# Designing a minibinder for Escherichia coli cyanate hydratase

The binder covers a surface of Escherichia coli cyanate hydratase made mostly of loops, together with a few strand residues and the end of the chain. Exposed hydrophobic side chains lie there beside positively charged ones.

Target sequence: MIQSQINRNIRLDLADAILLSKAKKDLSFAEIADGTGLAEAFVTAALLGQQALPADAARLVGAKLDLDEDSILLLQMIPLRGCIDDRIPTDPTMYRFYEMLQVYGTTLKALVHEKFGDGIISAINFKLDVKKVADPEGGERAVITLDGKYLPTKPF

Starting binder sequence: GGSDAEDEAMIAELIDLGMRALSRPFGEFLSAMFEIHETAEQEMSTPAAIRLFRRLLPRLIAVAKDPDATEVERSHAFVMVLEAQDALEELEQ

In silico complex, binder last:
Amino acid sequence: MIQSQINRNIRLDLADAILLSKAKKDLSFAEIADGTGLAEAFVTAALLGQQALPADAARLVGAKLDLDEDSILLLQMIPLRGCIDDRIPTDPTMYRFYEMLQVYGTTLKALVHEKFGDGIISAINFKLDVKKVADPEGGERAVITLDGKYLPTKPF
Amino acid sequence: GGSDAEDEAMIAELIDLGMRALSRPFGEFLSAMFEIHETAEQEMSTPAAIRLFRRLLPRLIAVAKDPDATEVERSHAFVMVLEAQDALEELEQ
Repeated sequence: MIQSQINRNIRLDLADAILLSKAKKDLSFAEIADGTGLAEAFVTAALLGQQALPADAARLVGAKLDLDEDSILLLQMIPLRGCIDDRIPTDPTMYRFYEMLQVYGTTLKALVHEKFGDGIISAINFKLDVKKVADPEGGERAVITLDGKYLPTKPF
Repeated sequence: GGSDAEDEAMIAELIDLGMRALSRPFGEFLSAMFEIHETAEQEMSTPAAIRLFRRLLPRLIAVAKDPDATEVERSHAFVMVLEAQDALEELEQ
């Protein structure tokens, strides 16, 4: 039976505890996700209270982080989604993504519609990935992939 | 799945959840949409999930086309229509 949160997002309290345990153990998100068969970004979203883990993945993650059984059950609960309130965050890292949409949002819409027609990219059939690659001029570049099934608008 | 009566109760609850969420802030809307789709996938038989989306779709389409609905309600309904159509297509294969 699937359990879901109704009122307060208690998954956020767990996320704080997980981040502390992760820091004490000096674990990366990749190390925590390893062996689950799930993408690093999906497992990370679950640890931060935004996704539900399958039972086997929740147990594996829980063992790595020394979580109790209640916490392992909470990781399997459908969370209340929304990691940012309705206001634009002031945190520079998160703000940068809002800035990108201010500059490129209409460009993204135009290019997507030209290539695929009227419609949207699925939020449900969706994958996220973050990779570090070398910059040709020295240093590093972040490559972020937003991979979603295209949902054409259909007459109705 | 469960018994026919349990399936029908779950379908009614999920439709009510989806319809109530149309006027809600983006985060609450997303939570409702994810809950509907995850519950259909994980808790419902294929026939019950098909009934859910077949009944939900006309309600969502009505809101998406309703000039008296708010822009937020129409936008949220539009998104749910496309996600529900995709889910139904996959279920009916």

The binder is a helical protein of 93 residues. Its helix 2 lies against target R81 and I124, helix 3 meets the target's terminal F156, and helix 4 runs past target I120, S122 and L151. Structures here are modeled, and every binding outcome is a prediction drawn from them, not a measurement. Each candidate is built from, and compared with, the working design, meaning the best so far. Mutations always refer to the binder and carry forward only where stated.

Problem 1. On helix 4, Q85 rests against target K154. What does Q85R do? Solution. The candidate ranks worse, and the model cannot place it reliably. Repulsion between arginine and the target lysine is conceivable in this setting, but there are no dependable contacts to confirm it.

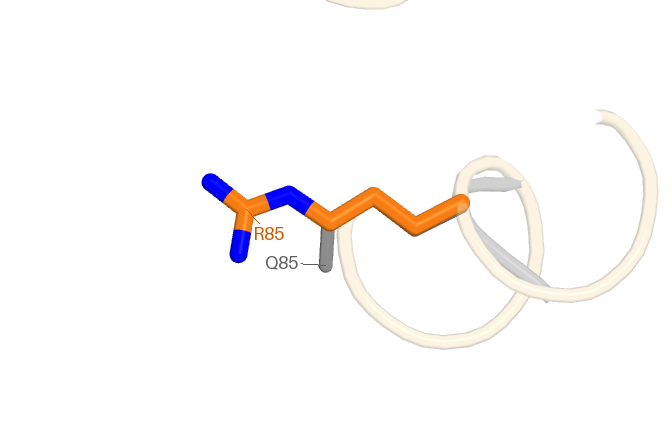
Q85R with the old binder laid onto the new pose; close-ups show old side chains in gray, new ones in orange and target residues in blue, though none is near enough here. Throughout, dashed lines are the polar contacts of just the one model drawn; the text follows the consensus of the predictions, so the two can differ.

Problem 2. Q42, on helix 2, has no lasting contact with the target. How does Q42L fare? Solution. It ranks about the same. Leucine finds no partner either, so its hydrophobic surface apparently goes unused. Elsewhere, binder L30 meets target R81, while binder F78 leaves target T153.

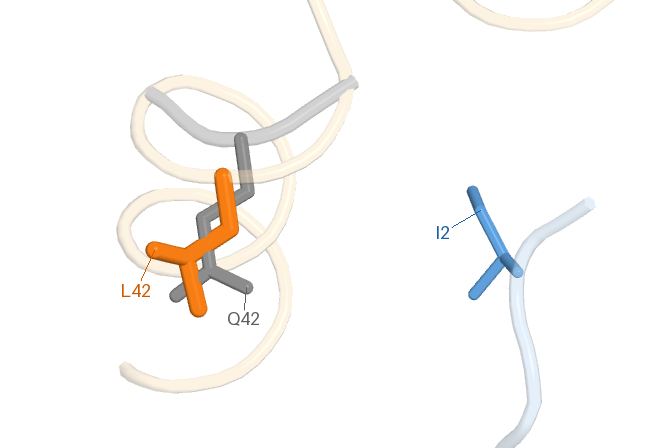
Q42L, shown with target I2.

Problem 3. F34 on helix 2 touches target R81, A123 and I124, and L82 on helix 4 touches target I120, L151 and T153. What follows from F34W with L82F? Solution. The pair is computed to be unfavorable, with no trustworthy binding arrangement. Larger rings may crowd these sites, though neither mutation can be blamed individually.

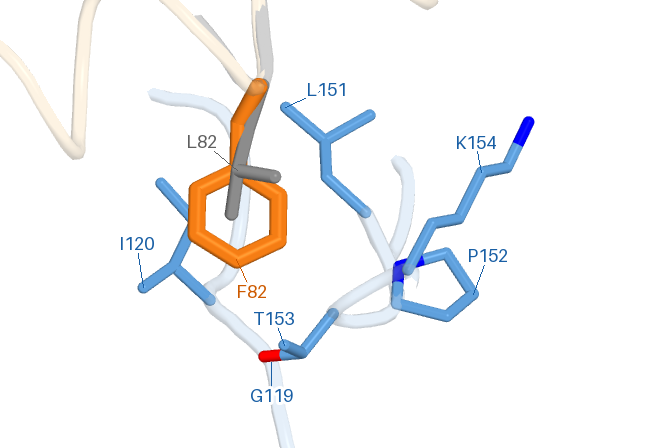
L82F, shown with target I120, L151, T153 and their neighbors.

Problem 4. K65 on helix 3 lies against target F156 and hydrogen-bonds to its backbone, while binder Q42 has no steady partner. What do Q42S and K65I do? Solution. They are predicted to be tolerated, without gain. Isoleucine keeps the packing but loses the hydrogen bond, suggesting that this bond is dispensable.

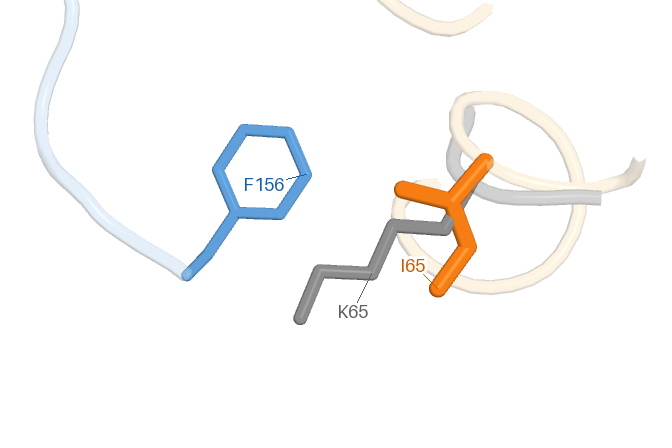
K65I, shown with target F156.

Problem 5. K65R replaces the same lysine at target F156 but preserves its charge. How does it compare? Solution. The ranking is essentially unchanged. Arginine also packs there without the hydrogen bond, so the nonpolar part of the side chain may be sufficient.

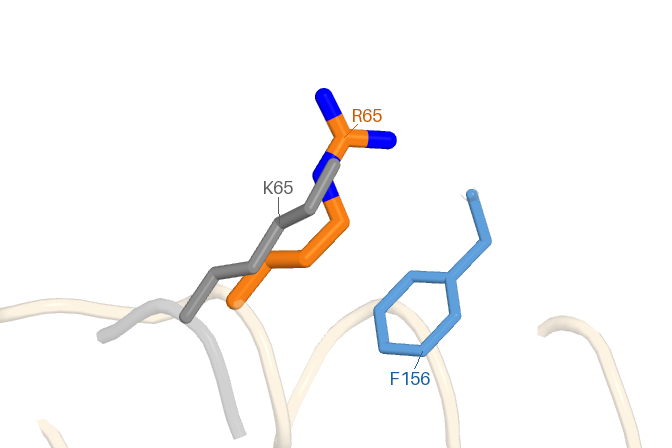
K65R, shown with target F156.

Problem 6. Binder E13, on helix 1, and Q42 lack steady contacts, while Q85 touches target K154. What comes of E13A, Q42R and Q85R together? Solution. The candidate is about as likely to bind, by the model. Binder R42 grazes target A52, L53, P54 and Q76, and binder R85 hydrogen-bonds to the backbone of target P152. Since Q85R alone ranks worse, its companions appear to offset or alter its effect.

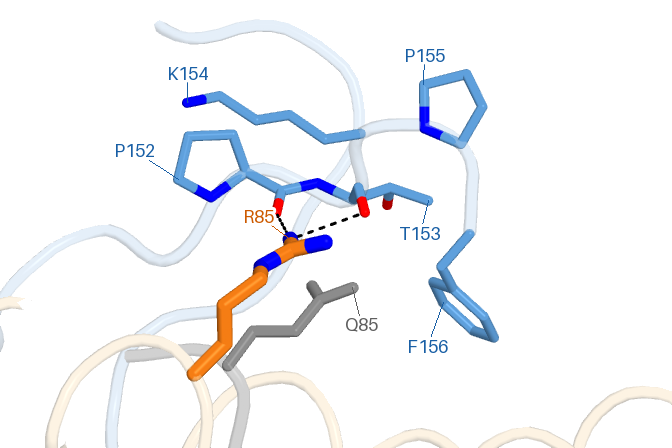
Q85R, shown with target P152 through F156.

Problem 7. P25, in a binder loop, only brushes target D86. What is expected of P25R? Solution. Predicted affinity stays about level. Arginine forms a salt bridge with that aspartate, and binder F78 gains contact with target F156. The cost of shedding water or losing proline's rigidity may cancel the benefit.

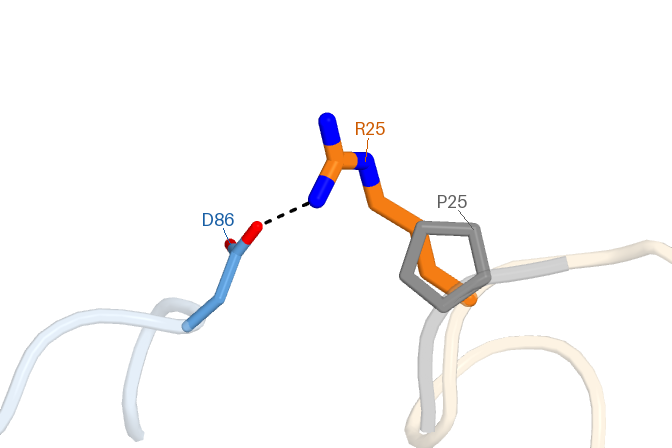
P25R, shown with target D86.

Problem 8. Binder Q42 still has no regular partner. What does Q42R do by itself? Solution. It ranks slightly better and joins the working design. Arginine lightly touches target A52, L53, P54 and Q76. Its length may give it a reach that glutamine, leucine and serine lack.

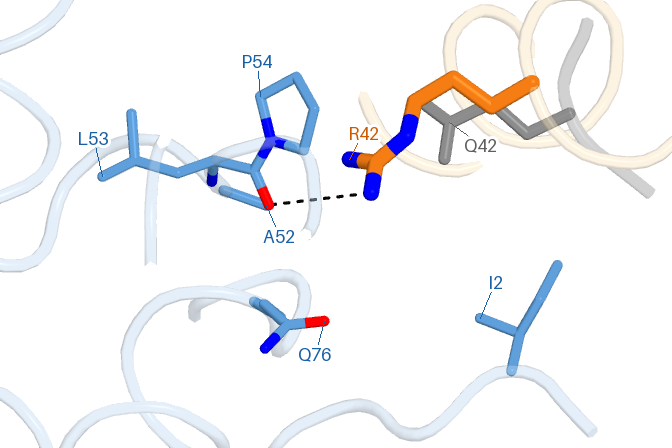
Q42R, shown with target I2, A52, L53, P54 and Q76.

Problem 9. On helix 2, F26 has no steady contact and E38 forms a salt bridge with target R81. Binder Q85 now skims target K154 and F156. How do F26Y, E38D and Q85R fare? Solution. The set is computed to be neutral. Aspartate retains the bridge and adds packing with target I78, while arginine bonds to the backbone of target P152 and lies along target K154. Losses elsewhere, including binder S31's contacts with target P79 and L80, may balance these gains.

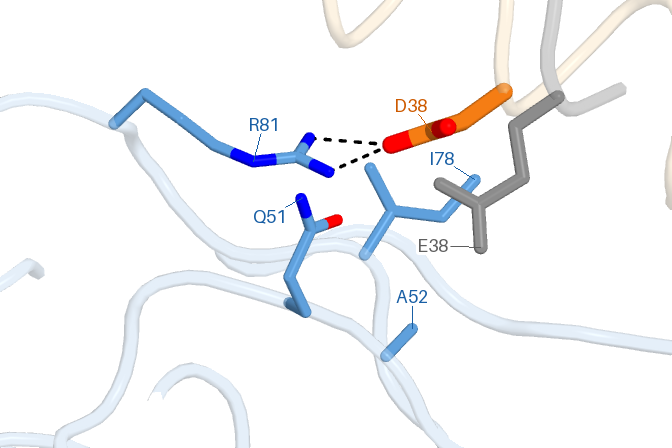
E38D, shown with target Q51, A52, I78 and R81.

Problem 10. Binder R42 grazes the patch around target L53, and V79 on helix 4 touches target I120. What about R42D with V79I? Solution. The pair is predicted to be tolerated but no better. Aspartate contacts target I2 instead, and isoleucine stays on target I120. Position 42 thus seems not to require a positive charge, at least in this combination.

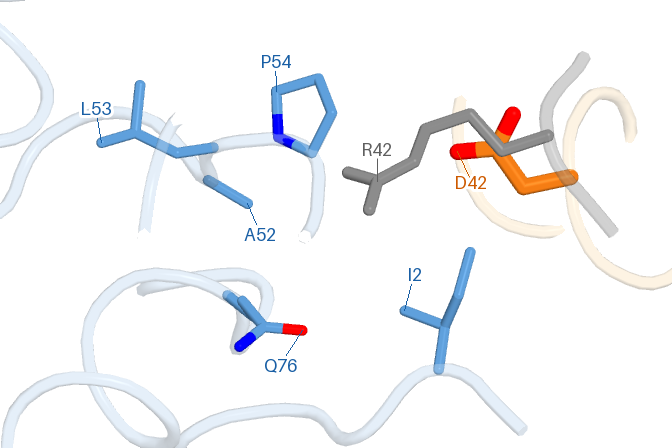
R42D, shown with target I2, A52, L53, P54 and Q76.

Problem 11. Binder E38 pairs with target R81, whereas M80 on helix 4 has no stable target contact. What results from E38D and M80F? Solution. The candidate ranks level with the working design. Aspartate again keeps the salt bridge and reaches target I78, but phenylalanine finds no partner. Other contacts come and go, perhaps canceling out.

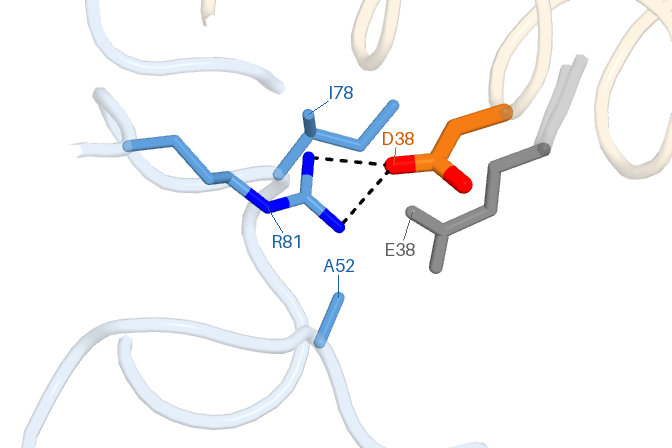
E38D, shown with target A52, I78 and R81.

Problem 12. With binder E38 bridging to target R81 and binder Q85 skimming target K154 and F156, what do just E38D and Q85R do? Solution. They are expected to enhance affinity, and both carry forward. Aspartate holds target R81 and I78, while arginine packs against target K154 and hydrogen-bonds to the backbone of both that residue and target P152. The bond to target K154, absent in candidate 9, may help. That candidate differs only by F26Y, which therefore seems a handicap there.

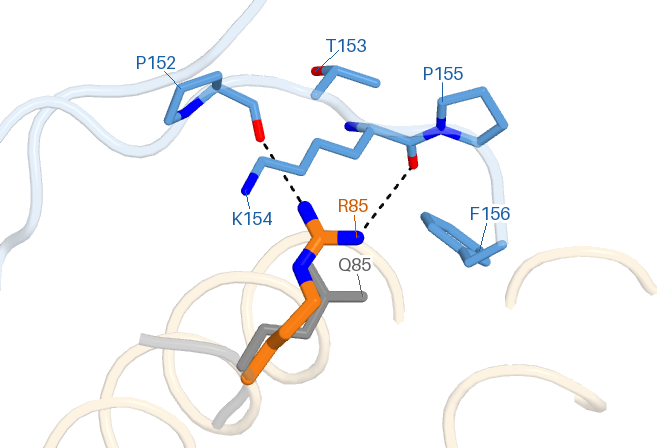
Q85R, shown with target P152 through F156.

Problem 13. S31 on helix 2 touches target L80 and R81, hydrogen-bonding to the latter's backbone. I61 and A64 on helix 3 meet target F156. What happens with S31Q, I61M and A64E? Solution. The combination is predicted to be severely damaging, and no reliable complex emerges. Glutamine may be too long for serine's site, or glutamate may sit poorly beside the aromatic ring, but the effects cannot be separated.

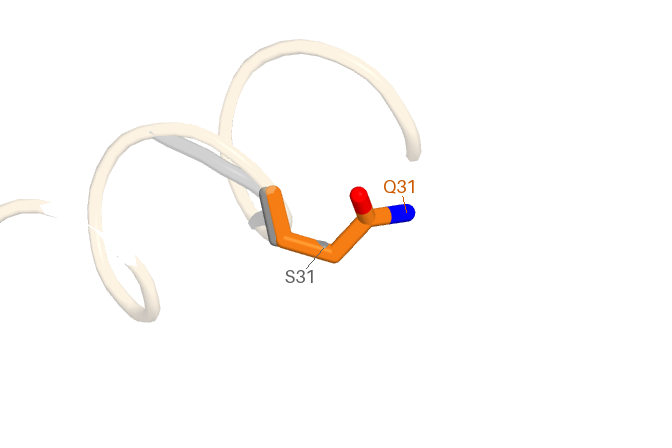
S31Q with the old binder laid onto the new pose and no target residue near enough to draw.

Problem 14. Binder F34 contacts target R81, A123 and I124, and binder K65 holds target F156. How do F34L and K65R compare? Solution. They rank about the same as the working design. Leucine loses target A123 but keeps the other two contacts, and arginine retains both packing and the backbone bond at target F156. A smaller hydrophobic residue appears adequate at position 34.

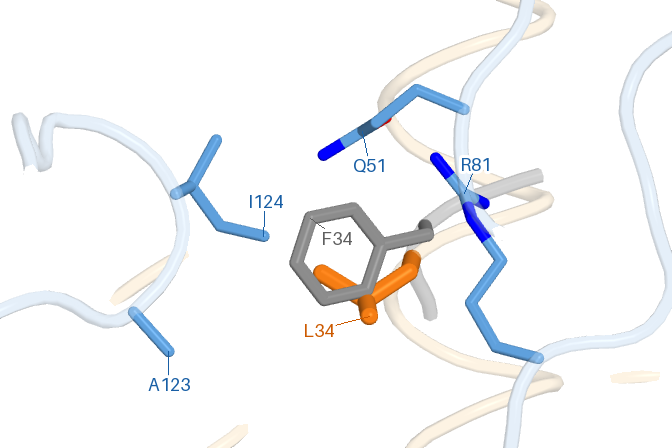
F34L, shown with target Q51, R81, A123 and I124.

Problem 15. E83 on helix 4 hydrogen-bonds to target S122 and the backbone of target A123, and lies against target I124 and L151. What does E83L do? Solution. The candidate is far less likely to bind, by the model, and its placement becomes uncertain. Leucine can make neither hydrogen bond, which suggests that these polar links matter greatly despite the hydrophobic neighbors.

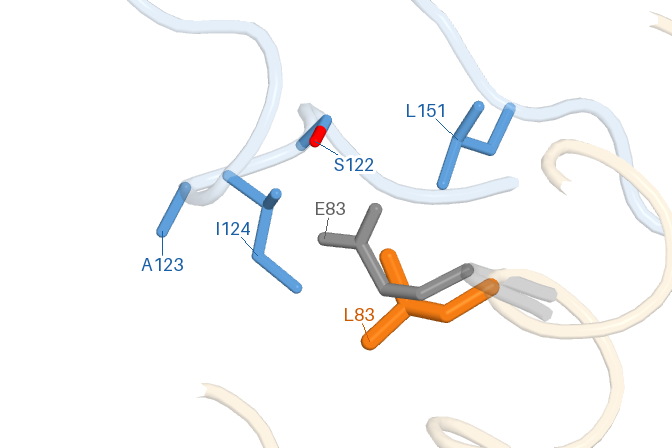
E83L, shown with target S122, A123, I124 and L151.

Problem 16. G27 on helix 2 brushes target R81 and D86, binder S31 bonds to target R81, and binder E83 bonds to target S122 and A123. What follows from G27P, S31W and E83F? Solution. They are computed to be strongly unfavorable, leaving no dependable docking. Losing glutamate's bonds could be enough, as candidate 15 suggests, though proline may also disturb the helix and tryptophan may crowd the target loop.

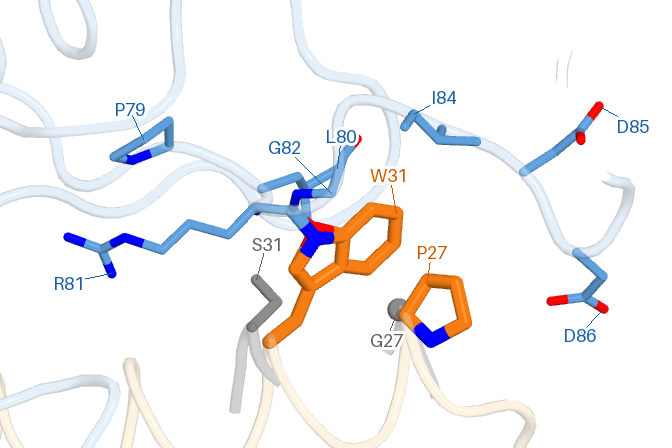
S31W and G27P, shown with target residues including L80, R81 and D86.

Problem 17. Neither D7 on helix 1 nor A87 on helix 4 steadily touches the target. What do D7V and A87R do? Solution. The pair is predicted to be advantageous and enters the working design. Neither new residue makes a lasting contact, although binder R42 gains a hydrogen bond to the backbone of target Q76. The contacts offer no direct explanation, and neither mutation can take sole credit.

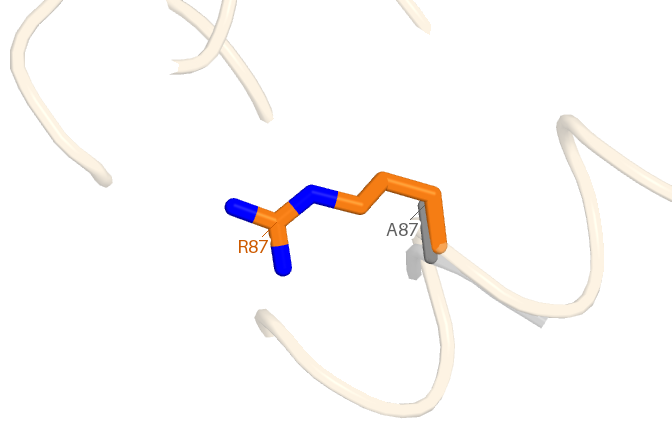
A87R, with no target residue near enough to draw.

Problem 18. Binder A64 sits against target F156. How does A64F fare? Solution. It is computed to be neutral. The new ring meets target F156 while binder F78 loses it, so one contact may simply replace another. Bulk at position 64 therefore seems an unlikely explanation for candidate 13.

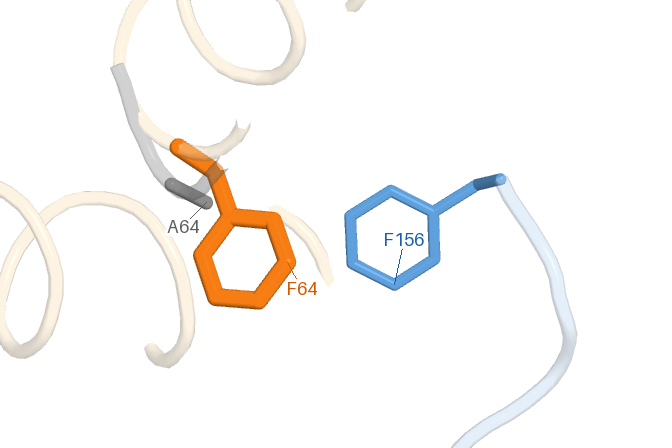
A64F, shown with target F156.

Problem 19. Binder E13, F26 and S75, on helices 1, 2 and 4, have no persistent target contacts. What comes of E13A, F26Y and S75D? Solution. The candidate ranks slightly better, and all three mutations are kept. None gains a steady partner, so the contacts leave this small improvement unexplained.

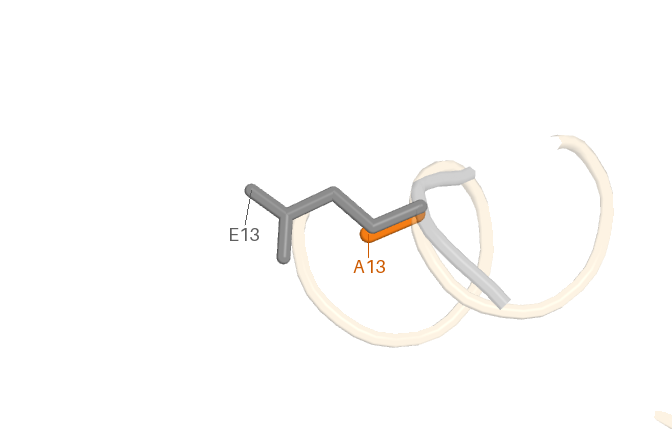
E13A, with no target residue near enough to draw.

Candidate 19 is the best overall, carrying D7V, E13A, F26Y, E38D, Q42R, S75D, Q85R and A87R. It ranks far better than the start, and its interface is predicted with moderate confidence.

Final binder sequence: GGSDAEVEAMIAALIDLGMRALSRPYGEFLSAMFEIHDTAEREMSTPAAIRLFRRLLPRLIAVAKDPDATEVERDHAFVMVLEARDRLEELEQ

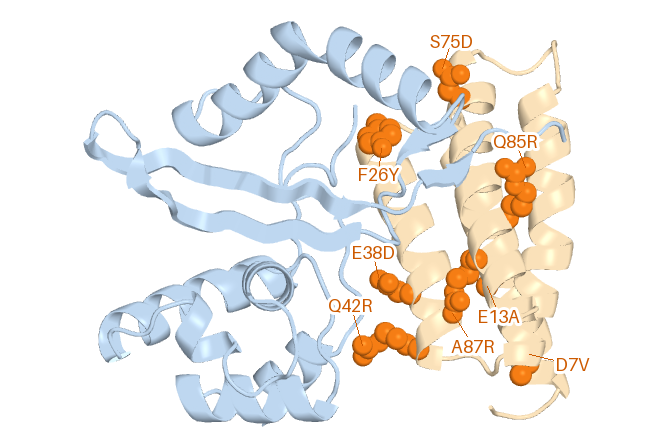
The final complex, with the target in pale blue, the binder in pale orange and side chains that differ from the start as orange spheres.

The predictions favor a binder that combines hydrophobic packing with hydrogen bonds to the target's backbone. On helix 4, the clearest requirement is a hydrogen-bonding residue, here glutamate, at position 83, facing target S122 and A123. Nonpolar binder V79 and L82 cover target I120, and binder D86 pairs with target K149. Binder I61, A64, K65, F78 and V81 surround target F156, with room for other side chains at positions 64 and 65.

On helix 2, the favored designs keep a small serine at position 31 for the backbone of target R81, phenylalanine or leucine at 34 for target I124, and an acid at 38 for the charge of target R81. Arginine at 42 adds a slight predicted benefit, while arginine at 85 is favored alongside aspartate at 38 in a design already carrying R42.

The predictions argue against a hydrophobic residue at binder position 83 and against enlarging positions 34 and 82 together. Larger residues at 31 are suspect, though they appear only in combinations. An added salt bridge or aromatic contact does not by itself ensure higher predicted affinity.